# Design review: a nanobody against a Bacillales eL8/eL30-family protein

The starting design is a 125-residue nanobody (VHH) that sets all three CDR loops against a helix and adjoining loop of its target, a ribosomal protein eL8/eL30/eS12/Gadd45 domain-containing protein from Bacillales. All structures and effects on binding described here are computed predictions, not laboratory measurements.

Target sequence: MKNDQWMSLLGLAARARKMISGEELVVKEIRNGKAKLVILAQDASHNTEKKITDKCKFYKVPLFKVEDRYLLGQAIGKDARVTVAVLDEGFAKKLQTLLD

Starting design: AVQLQASGGGFVQPGGSLRLSCAASGFTSDTYYIGWFRQAPGKEREFVSAIYRSDGDTYYADSVKGRFTISRDNSKNTVYLQMNSLRAEDTATYYCAASFNVLIDRFKDGRFRYWGQGTQVTVSS

Here is the predicted structure of the unmutated complex.
Amino acid sequence: MKNDQWMSLLGLAARARKMISGEELVVKEIRNGKAKLVILAQDASHNTEKKITDKCKFYKVPLFKVEDRYLLGQAIGKDARVTVAVLDEGFAKKLQTLLD
Amino acid sequence: AVQLQASGGGFVQPGGSLRLSCAASGFTSDTYYIGWFRQAPGKEREFVSAIYRSDGDTYYADSVKGRFTISRDNSKNTVYLQMNSLRAEDTATYYCAASFNVLIDRFKDGRFRYWGQGTQVTVSS
């Protein structure tokens, strides 16, 4: 996986305020159709993993898993983040090609 | 380690029935697909049916709709393929496979990362 490319692009999305983080907010944006791509850390709890994954399947939102919450947090300039949602279709499409 | 074991193959006359089983172990969640694929000699492996373990959603190739039923028994971590009204064209080695990709727009074998060994189904008079 080319971590430098997707992490850099996610960082741009964060600075452009085109993403959100946190389980509750991510689920909310999935349900209302604003989440265009979701990223989930593989070290998420079983309950979080199931909730996010099932919601993404139900609402047909692309989901990608990354190694751990520290890698995901680092991408957006934070310590740790378990999950994020990208709200912009342009960023989401580019991220999807890098994460695939 | 994720392991899949397919069983239940055999010989049957046209119009007959068989039930295949796919026993799964080593999974830490139920947020994945189990799928059945088949391959006849000299042909490419093709999709037959799939089920999403978590919600029980089912999918079928057009060639088997109405004749095959996929189901799950979560207490035994097993997925079943009930094959009715079997035809000679259903003769193949059947494989079960797993995928963690929750957005499968097409059930191609390249979308499935984990594979069991095959079980032979032969439909002949």
């Amino acid at each position: 996986m080319k971590n430098d490319q997707w992490m850099s692009l996610l960082g741009l999305a964060a600075r452009a305020r085109k993403m959100i983080s946190g389980e509750e907010l991510v689920v909310k944006e999935i349900r209302n159709g604003k989440a265009k791509l979701v990223i989930l850390a593989q070290d998420a709890s079983h309950n979080t993993e199931k909730k996010i994954t099932d919601k993404c399947k139900f609402y047909k939102v692309p989901l990608f898993k990354v190694e751990d919450r520290y890698l995901l947090g680092q991408a957006i300039g934070k310590d740790a983040r378990v999950t994020v949602a990208v709200l912009d279709e342009g960023f989401a499409k580019k991220l999807q090609t890098l994460l695939d | 380690a994720v392991q899949l074991q397919a069983s239940g193959g055999g010989f049957v006359q046209p119009g007959g029935s068989l039930r295949l089983s796919c026993a799964a172990s080593g999974f830490t969640s139920d947020t994945y697909y189990i799928g059945w694929f088949r391959q006849a000699p000299g042909k490419e492996r093709e999709f037959v049916s799939a089920i999403y373990r978590s919600d029980g959603d089912t999918y079928y190739a057009d060639s088997v709709k109405g004749r095959f039923t996929i189901s799950r028994d979560n207490s035994k971590n097993t997925v079943y393929l009930q094959m009715n009204s079997l035809r000679a064209e259903d003769t193949a080695t059947y494989y079960c496979a797993a995928s963690f990709n929750v957005l499968i727009d097409r059930f191609k074998d390249g979308r499935f990362r984990y594979w069991g060994q095959g079980t032979q189904v032969t439909v002949s008079s």

Residues are numbered sequentially along each chain, not by an antibody scheme. In CDR1, Asp30 forms a salt bridge with target Lys50, while Thr31 hydrogen-bonds to target Glu49 and rests on Lys50 and Thr53. In CDR2, Asp55 and Asp57 pair with target Lys57, and Tyr52 lies against that lysine. Binder Tyr52 and Ser54 both hydrogen-bond to target Asp54. In CDR3, Val102 meets target Thr53 and Lys57, and Leu103 covers the target's Lys60–Pro62 loop.

Each variant is built from, and compared with, the best design so far, called the parent.

## CDR3 and CDR1 along the target helix

With V102D, predicted binding suffers. Binder Val102 lies against target Thr53 and Lys57, whereas the aspartate variant cannot be placed reliably. Despite the nearby lysine, this spot probably suits a nonpolar side chain better than a charge that must shed water.

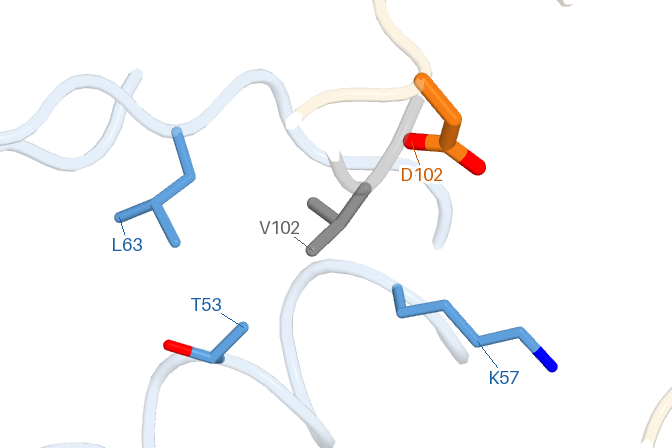
V102D is shown near target Thr53, Lys57 and Leu63, with the old side chain gray, the new one orange and target residues blue. Here and below, any dashes link polar atoms that lie close in one sampled model; the text follows the consensus of the predictions, so the two can differ.

Once S29Y is made, the binder is expected to grip about as tightly as the parent, which stays. Binder Ser29 only grazes target Glu49, while the tyrosine lies against target His46 and Glu49 and hydrogen-bonds to the Ala44 backbone. Binder Asp30 loses its salt bridge, which may cancel these gains.

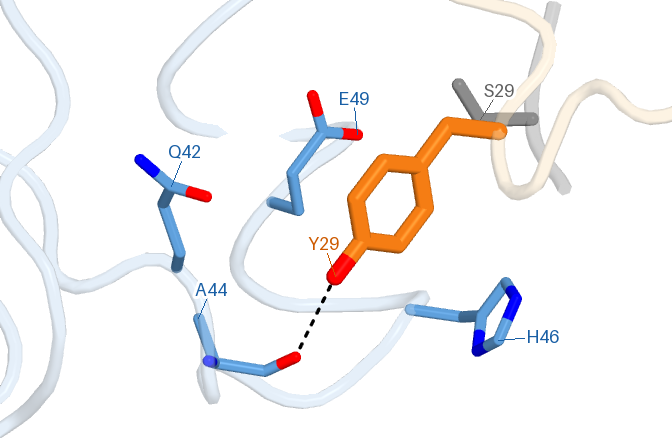
S29Y is shown with target Ala44, His46 and Glu49.

What V102L does is boost predicted binding, and this variant becomes the parent. Leucine keeps the valine's contacts, reaches target Cys56 and Leu63, and forms a backbone-to-backbone hydrogen bond with Leu63. The pose shifts: binder Leu103 leaves the target loop, while binder Phe100 and Asn101 meet target Lys65 and Phe64, respectively. Engaging this strand may matter more than leucine's size itself.

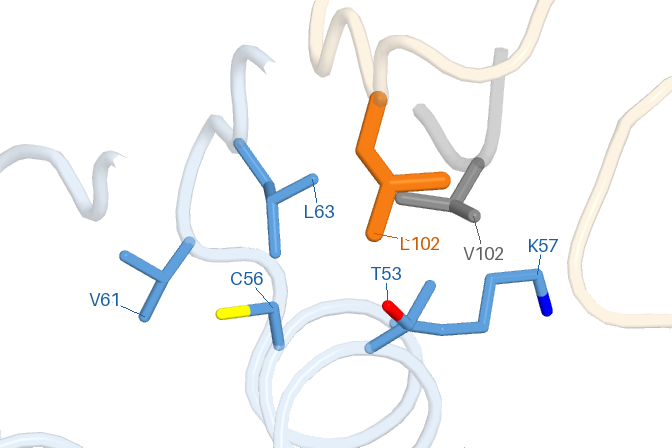
V102L is shown with target Thr53, Cys56, Lys57 and Leu63.

The T31S variant's predicted affinity increases, and the edit is carried forward. Serine stays against target Thr53, gives up packing against Glu49 and Lys50, and moves its hydrogen bond from Glu49 to Asp54. Binder Thr28 and Ser29 gain hydrogen bonds to target His46 and Glu49, suggesting that losing the methyl group lets CDR1 settle differently.

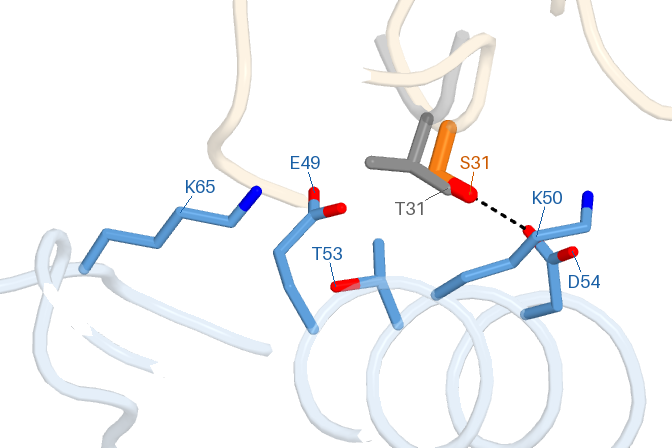
T31S is shown with target Glu49, Lys50, Thr53 and Asp54.

## Around the target's loop and strand

If F100E/L102V/R111H is made, modelled binding improves, and all three edits enter the parent. Binder Glu100 lies against target Lys65 as phenylalanine did, now with a complementary charge. Binder Val102 loses target Thr53 but keeps leucine's other contacts, including the backbone bond. Binder His111 trades arginine's salt bridge with target Asp100 for contact with target Phe64. Elsewhere, binder Ile104 gains target Val61, and binder Ser29 and Tyr52 lose hydrogen bonds. This variant alone cannot apportion the credit.

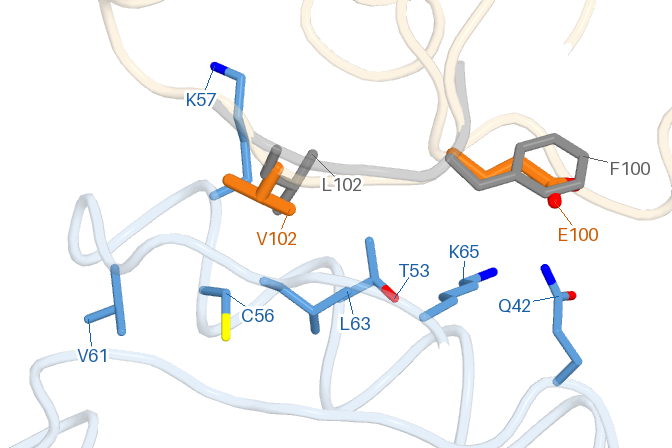
L102V and F100E are shown with target Cys56, Lys57, Leu63 and Lys65.

Should I104Y be adopted, the target is predicted to be held more weakly. Binder Ile104 spans target Lys60, Val61 and Pro62, but tyrosine retains only Lys60. A compact, branched side chain seems to fit this loop better than a flat ring.

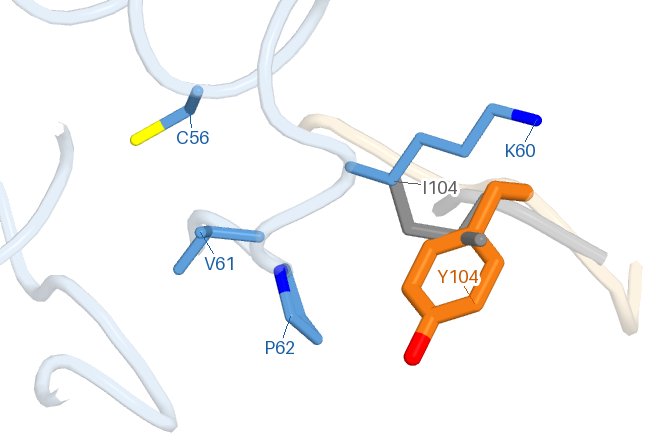
I104Y is shown with target Lys60, Val61 and Pro62.

As for Y59D/V102T/I104F, computed binding suffers. Binder Tyr59 hydrogen-bonds to target Lys57, whereas aspartate finds no lasting partner. Binder Thr102 adds hydrogen bonds to the target backbone at Val61 and Leu63, and binder Phe104 keeps the loop contacts while adding target Lys57. However, binder Leu103 and His111 both leave target Phe64. No single edit can be blamed from this comparison.

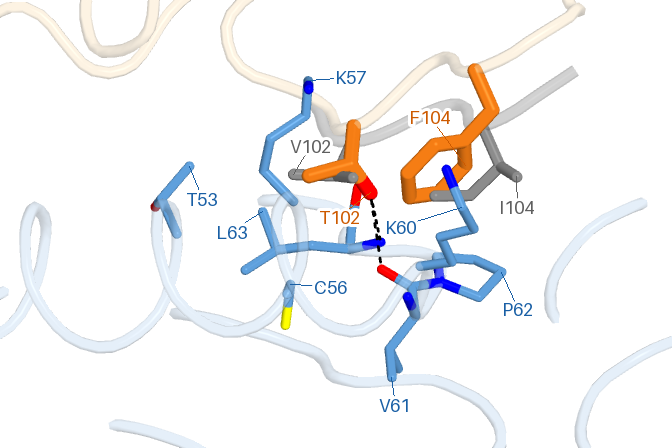
V102T and I104F are shown with target Lys57, Lys60, Val61, Pro62 and Leu63.

Once N101S is made, the binder is expected to grip more loosely than the parent. Serine still touches target Phe64 but lacks asparagine's hydrogen bond to the backbone of target Lys65, probably because it is too short. Binder His111 also leaves Phe64, and a new bond from binder Arg113 to target Gln42 apparently does not compensate.

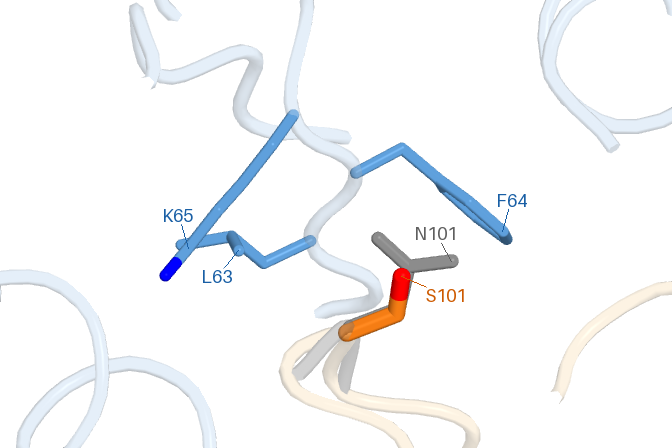
N101S is shown with target Leu63, Phe64 and Lys65.

What E100Y does is sharply reduce predicted binding. Both side chains lie against target Lys65, but tyrosine offers no negative charge, and binder His111 loses target Phe64. The likely lesson is that an acid suits this lysine's surroundings, even though no salt bridge is modelled.

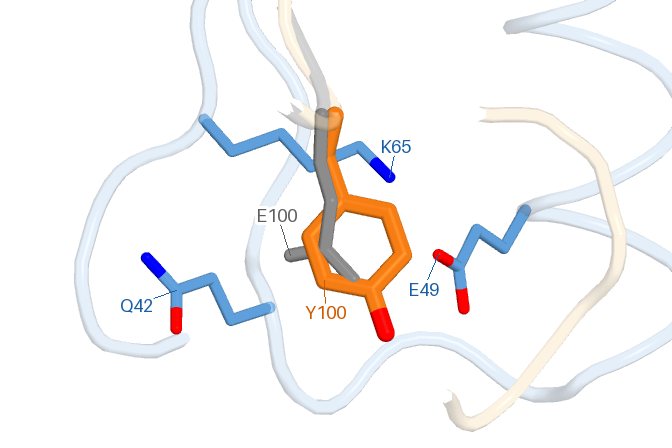
E100Y is shown with target Gln42, Glu49 and Lys65.

## Target Lys57 and the patches on either side

The D55E variant's predicted affinity decreases steeply. Aspartate and glutamate each form a salt bridge with target Lys57, so the contacts do not explain the drop. The extra methylene may make the pairing geometrically less favorable.

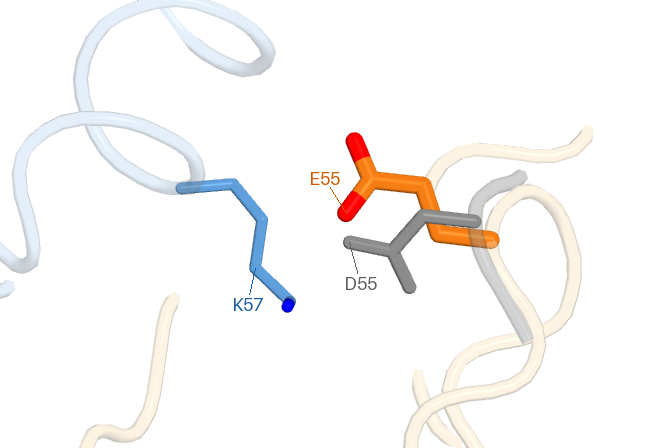
D55E is shown with target Lys57.

If I104W is made, binding is predicted to be compromised. Tryptophan touches target Lys57 and Lys60 but gives up isoleucine's contacts with Val61 and Pro62. As with tyrosine, a large ring appears to sit poorly on the loop.

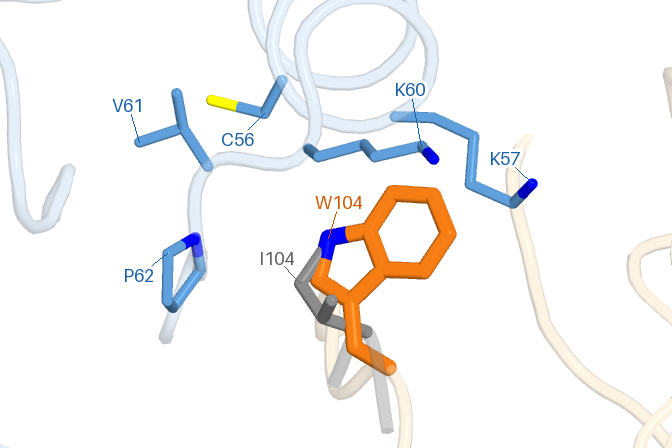
I104W is shown with target Lys57, Lys60, Val61 and Pro62.

Should S29T be adopted, the target is expected to be held about equally tightly, so the parent stands. Serine only brushes target His46 and Glu49, while threonine rests against Glu49 and Lys50. Binder Asp30 also ends up near the like-charged target Asp54, which may offset the added packing.

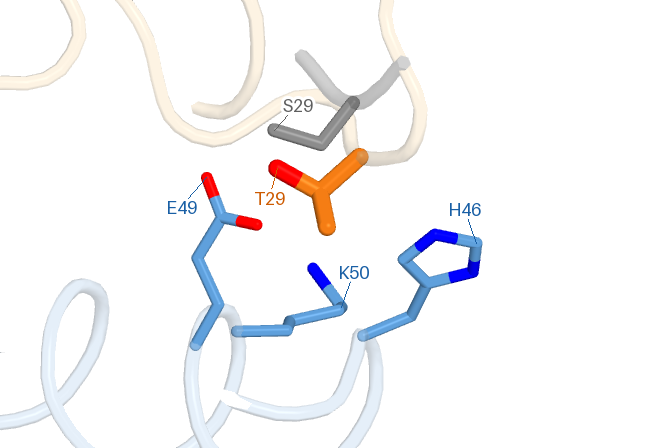
S29T is shown with target His46, Glu49 and Lys50.

With the reversion H111R, predicted binding suffers. Arginine keeps histidine's contact with target Phe64 and restores the salt bridge to target Asp100, but binder Leu103 comes away from Phe64. This isolates histidine as the better residue in the current parent, perhaps because packing around Phe64 is worth more than that ion pair.

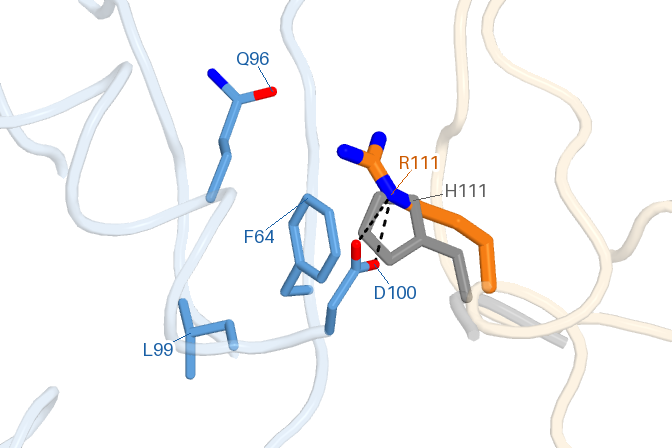
H111R is shown with target Phe64, Gln96, Leu99 and Asp100.

Once V102T is made on its own, the modelled grip is far looser than the parent's. Threonine keeps valine's packing against target Cys56, Lys57 and Leu63 and hydrogen-bonds to the backbone of Val61 and Leu63, but the backbone-to-backbone bond disappears. Binder Ile104 also loses target Pro62, and binder His111 loses target Phe64. Since the two side chains are similar in size, polarity is the likely cause.

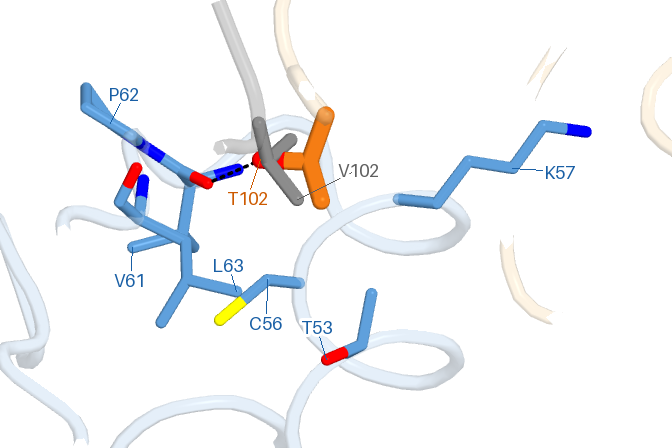
V102T is shown with target Cys56, Lys57, Val61 and Leu63.

## CDR1 and CDR2 on the helix face

What Y33T does is reduce predicted binding. Binder Tyr33 lies against target Lys57, and threonine makes no persistent contact with the target. The ring probably supplies the reach needed to cover the lysine's long aliphatic stem.

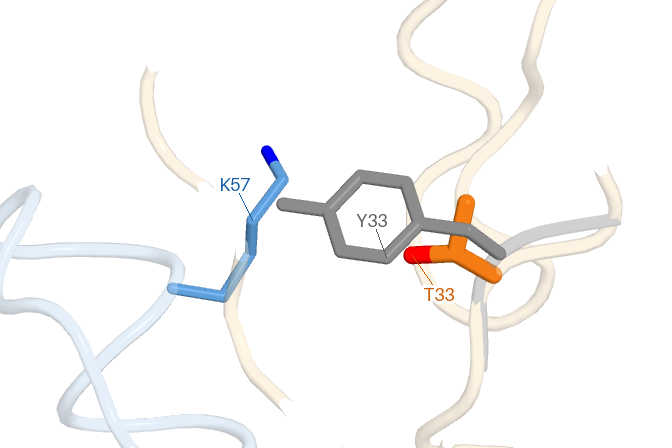
Y33T is shown with target Lys57.

The Y33F/Y52L/D55N variant's computed affinity decreases greatly, and no dependable pose emerges. In the parent, both tyrosines lie against target Lys57 and the aspartate pairs with its charge. The edits remove a hydroxyl, a ring and a charge from one cluster, so their effects cannot be separated.

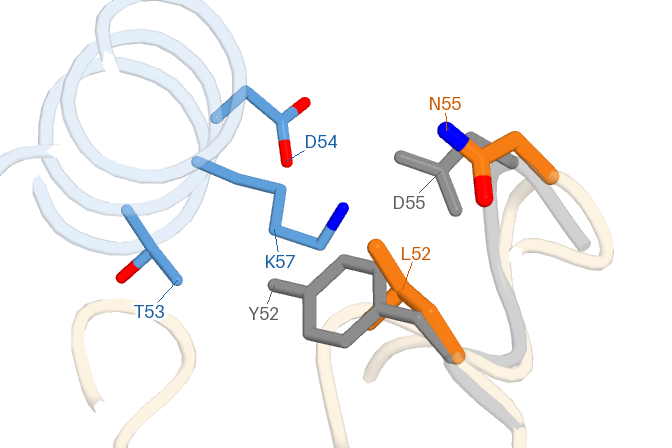
D55N and Y52L are shown with target Thr53, Asp54 and Lys57, with the variant laid onto the parent's pose.

If S29L is made, binding is predicted to be severely compromised. Binder Ser29 hardly meets target His46 and Glu49, yet the leucine variant has no reliable placement. Neither lost contacts nor bulk readily explain this, since tyrosine is tolerated in the starting design. A wholly nonpolar side chain may be unsuitable at this polar edge.

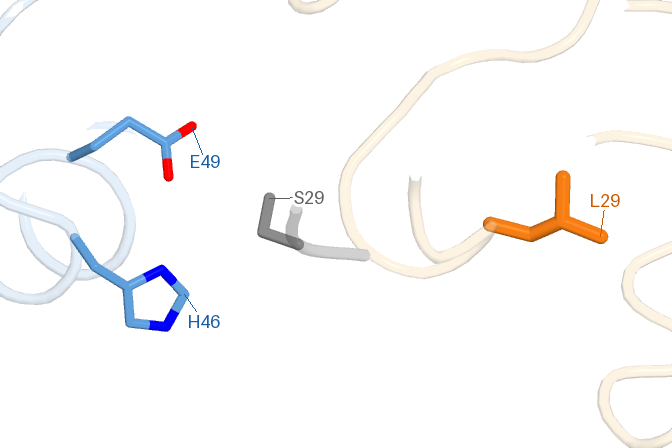
S29L is shown with target His46 and Glu49, overlaid on the parent's pose.

Should Y52K be adopted, the target is expected to be held far more weakly. Binder Tyr52 rests on target Lys57, while the variant's position on the target is uncertain. Lysine removes the aromatic surface and probably puts a repelling charge beside Lys57.

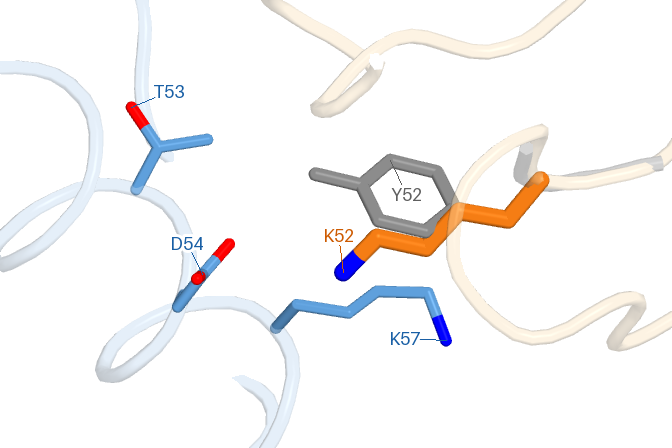
Y52K is shown with target Thr53, Asp54 and Lys57, overlaid on the parent's pose.

In the case of D30S, predicted binding suffers. Aspartate's salt bridge with target Lys50 gives way to a glancing contact from serine. The lost charge pairing is the likely cause, although binder Arg113 gains a hydrogen bond to target Gln42.

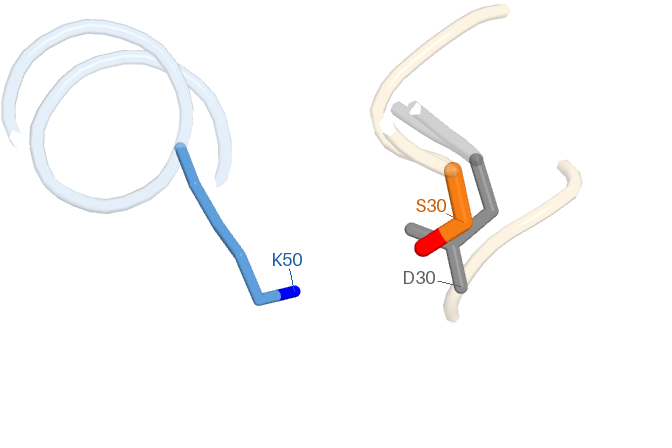
D30S is shown with target Lys50.

## The interface as a whole

The best design is the F100E/L102V/R111H variant, which differs from the start by T31S/F100E/R111H because position 102 returns to valine. Its predicted binding is far better than the starting design's, and its interface is modelled with confidence.

Final design: AVQLQASGGGFVQPGGSLRLSCAASGFTSDSYYIGWFRQAPGKEREFVSAIYRSDGDTYYADSVKGRFTISRDNSKNTVYLQMNSLRAEDTATYYCAASENVLIDRFKDGHFRYWGQGTQVTVSS

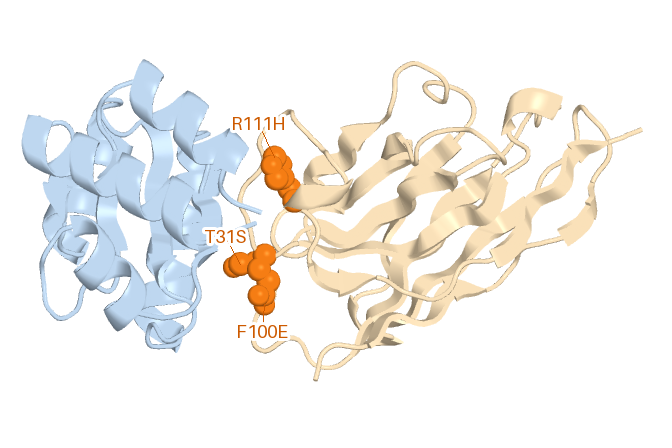
The final complex is shown with the target pale blue, the binder pale orange and side chains that differ from the start as orange spheres.

On the helix, the predictions favor surrounding target Lys57 with rings and short acids: binder Tyr33 and Tyr52 for packing, Tyr59 for a hydrogen bond, and Asp55 and Asp57 for salt bridges. The roles of binder Asp57 and Tyr59 are read from the model without an isolating variant. Binder Asp30 supplies an acid for target Lys50, and binder Ser31 a small hydroxyl for target Asp54.

In CDR3, the predictions favor Glu100 beside target Lys65, Asn101 bonded to that lysine's backbone, and a nonpolar valine or leucine at 102 whose backbone pairs with target Leu63. Binder Leu103 and His111 cover target Phe64, and the aliphatic Ile104 fits the target's Lys60–Pro62 loop.

The binder changes they disfavor are polar side chains at 102, tyrosine or tryptophan at 104, tyrosine at 100, arginine at 111, lysine at 52, a longer acid at 55, leucine at 29, and shorter side chains at 33 or 101. Extra hydrogen bonds or salt bridges do not reliably improve predicted binding when existing contacts are lost in exchange.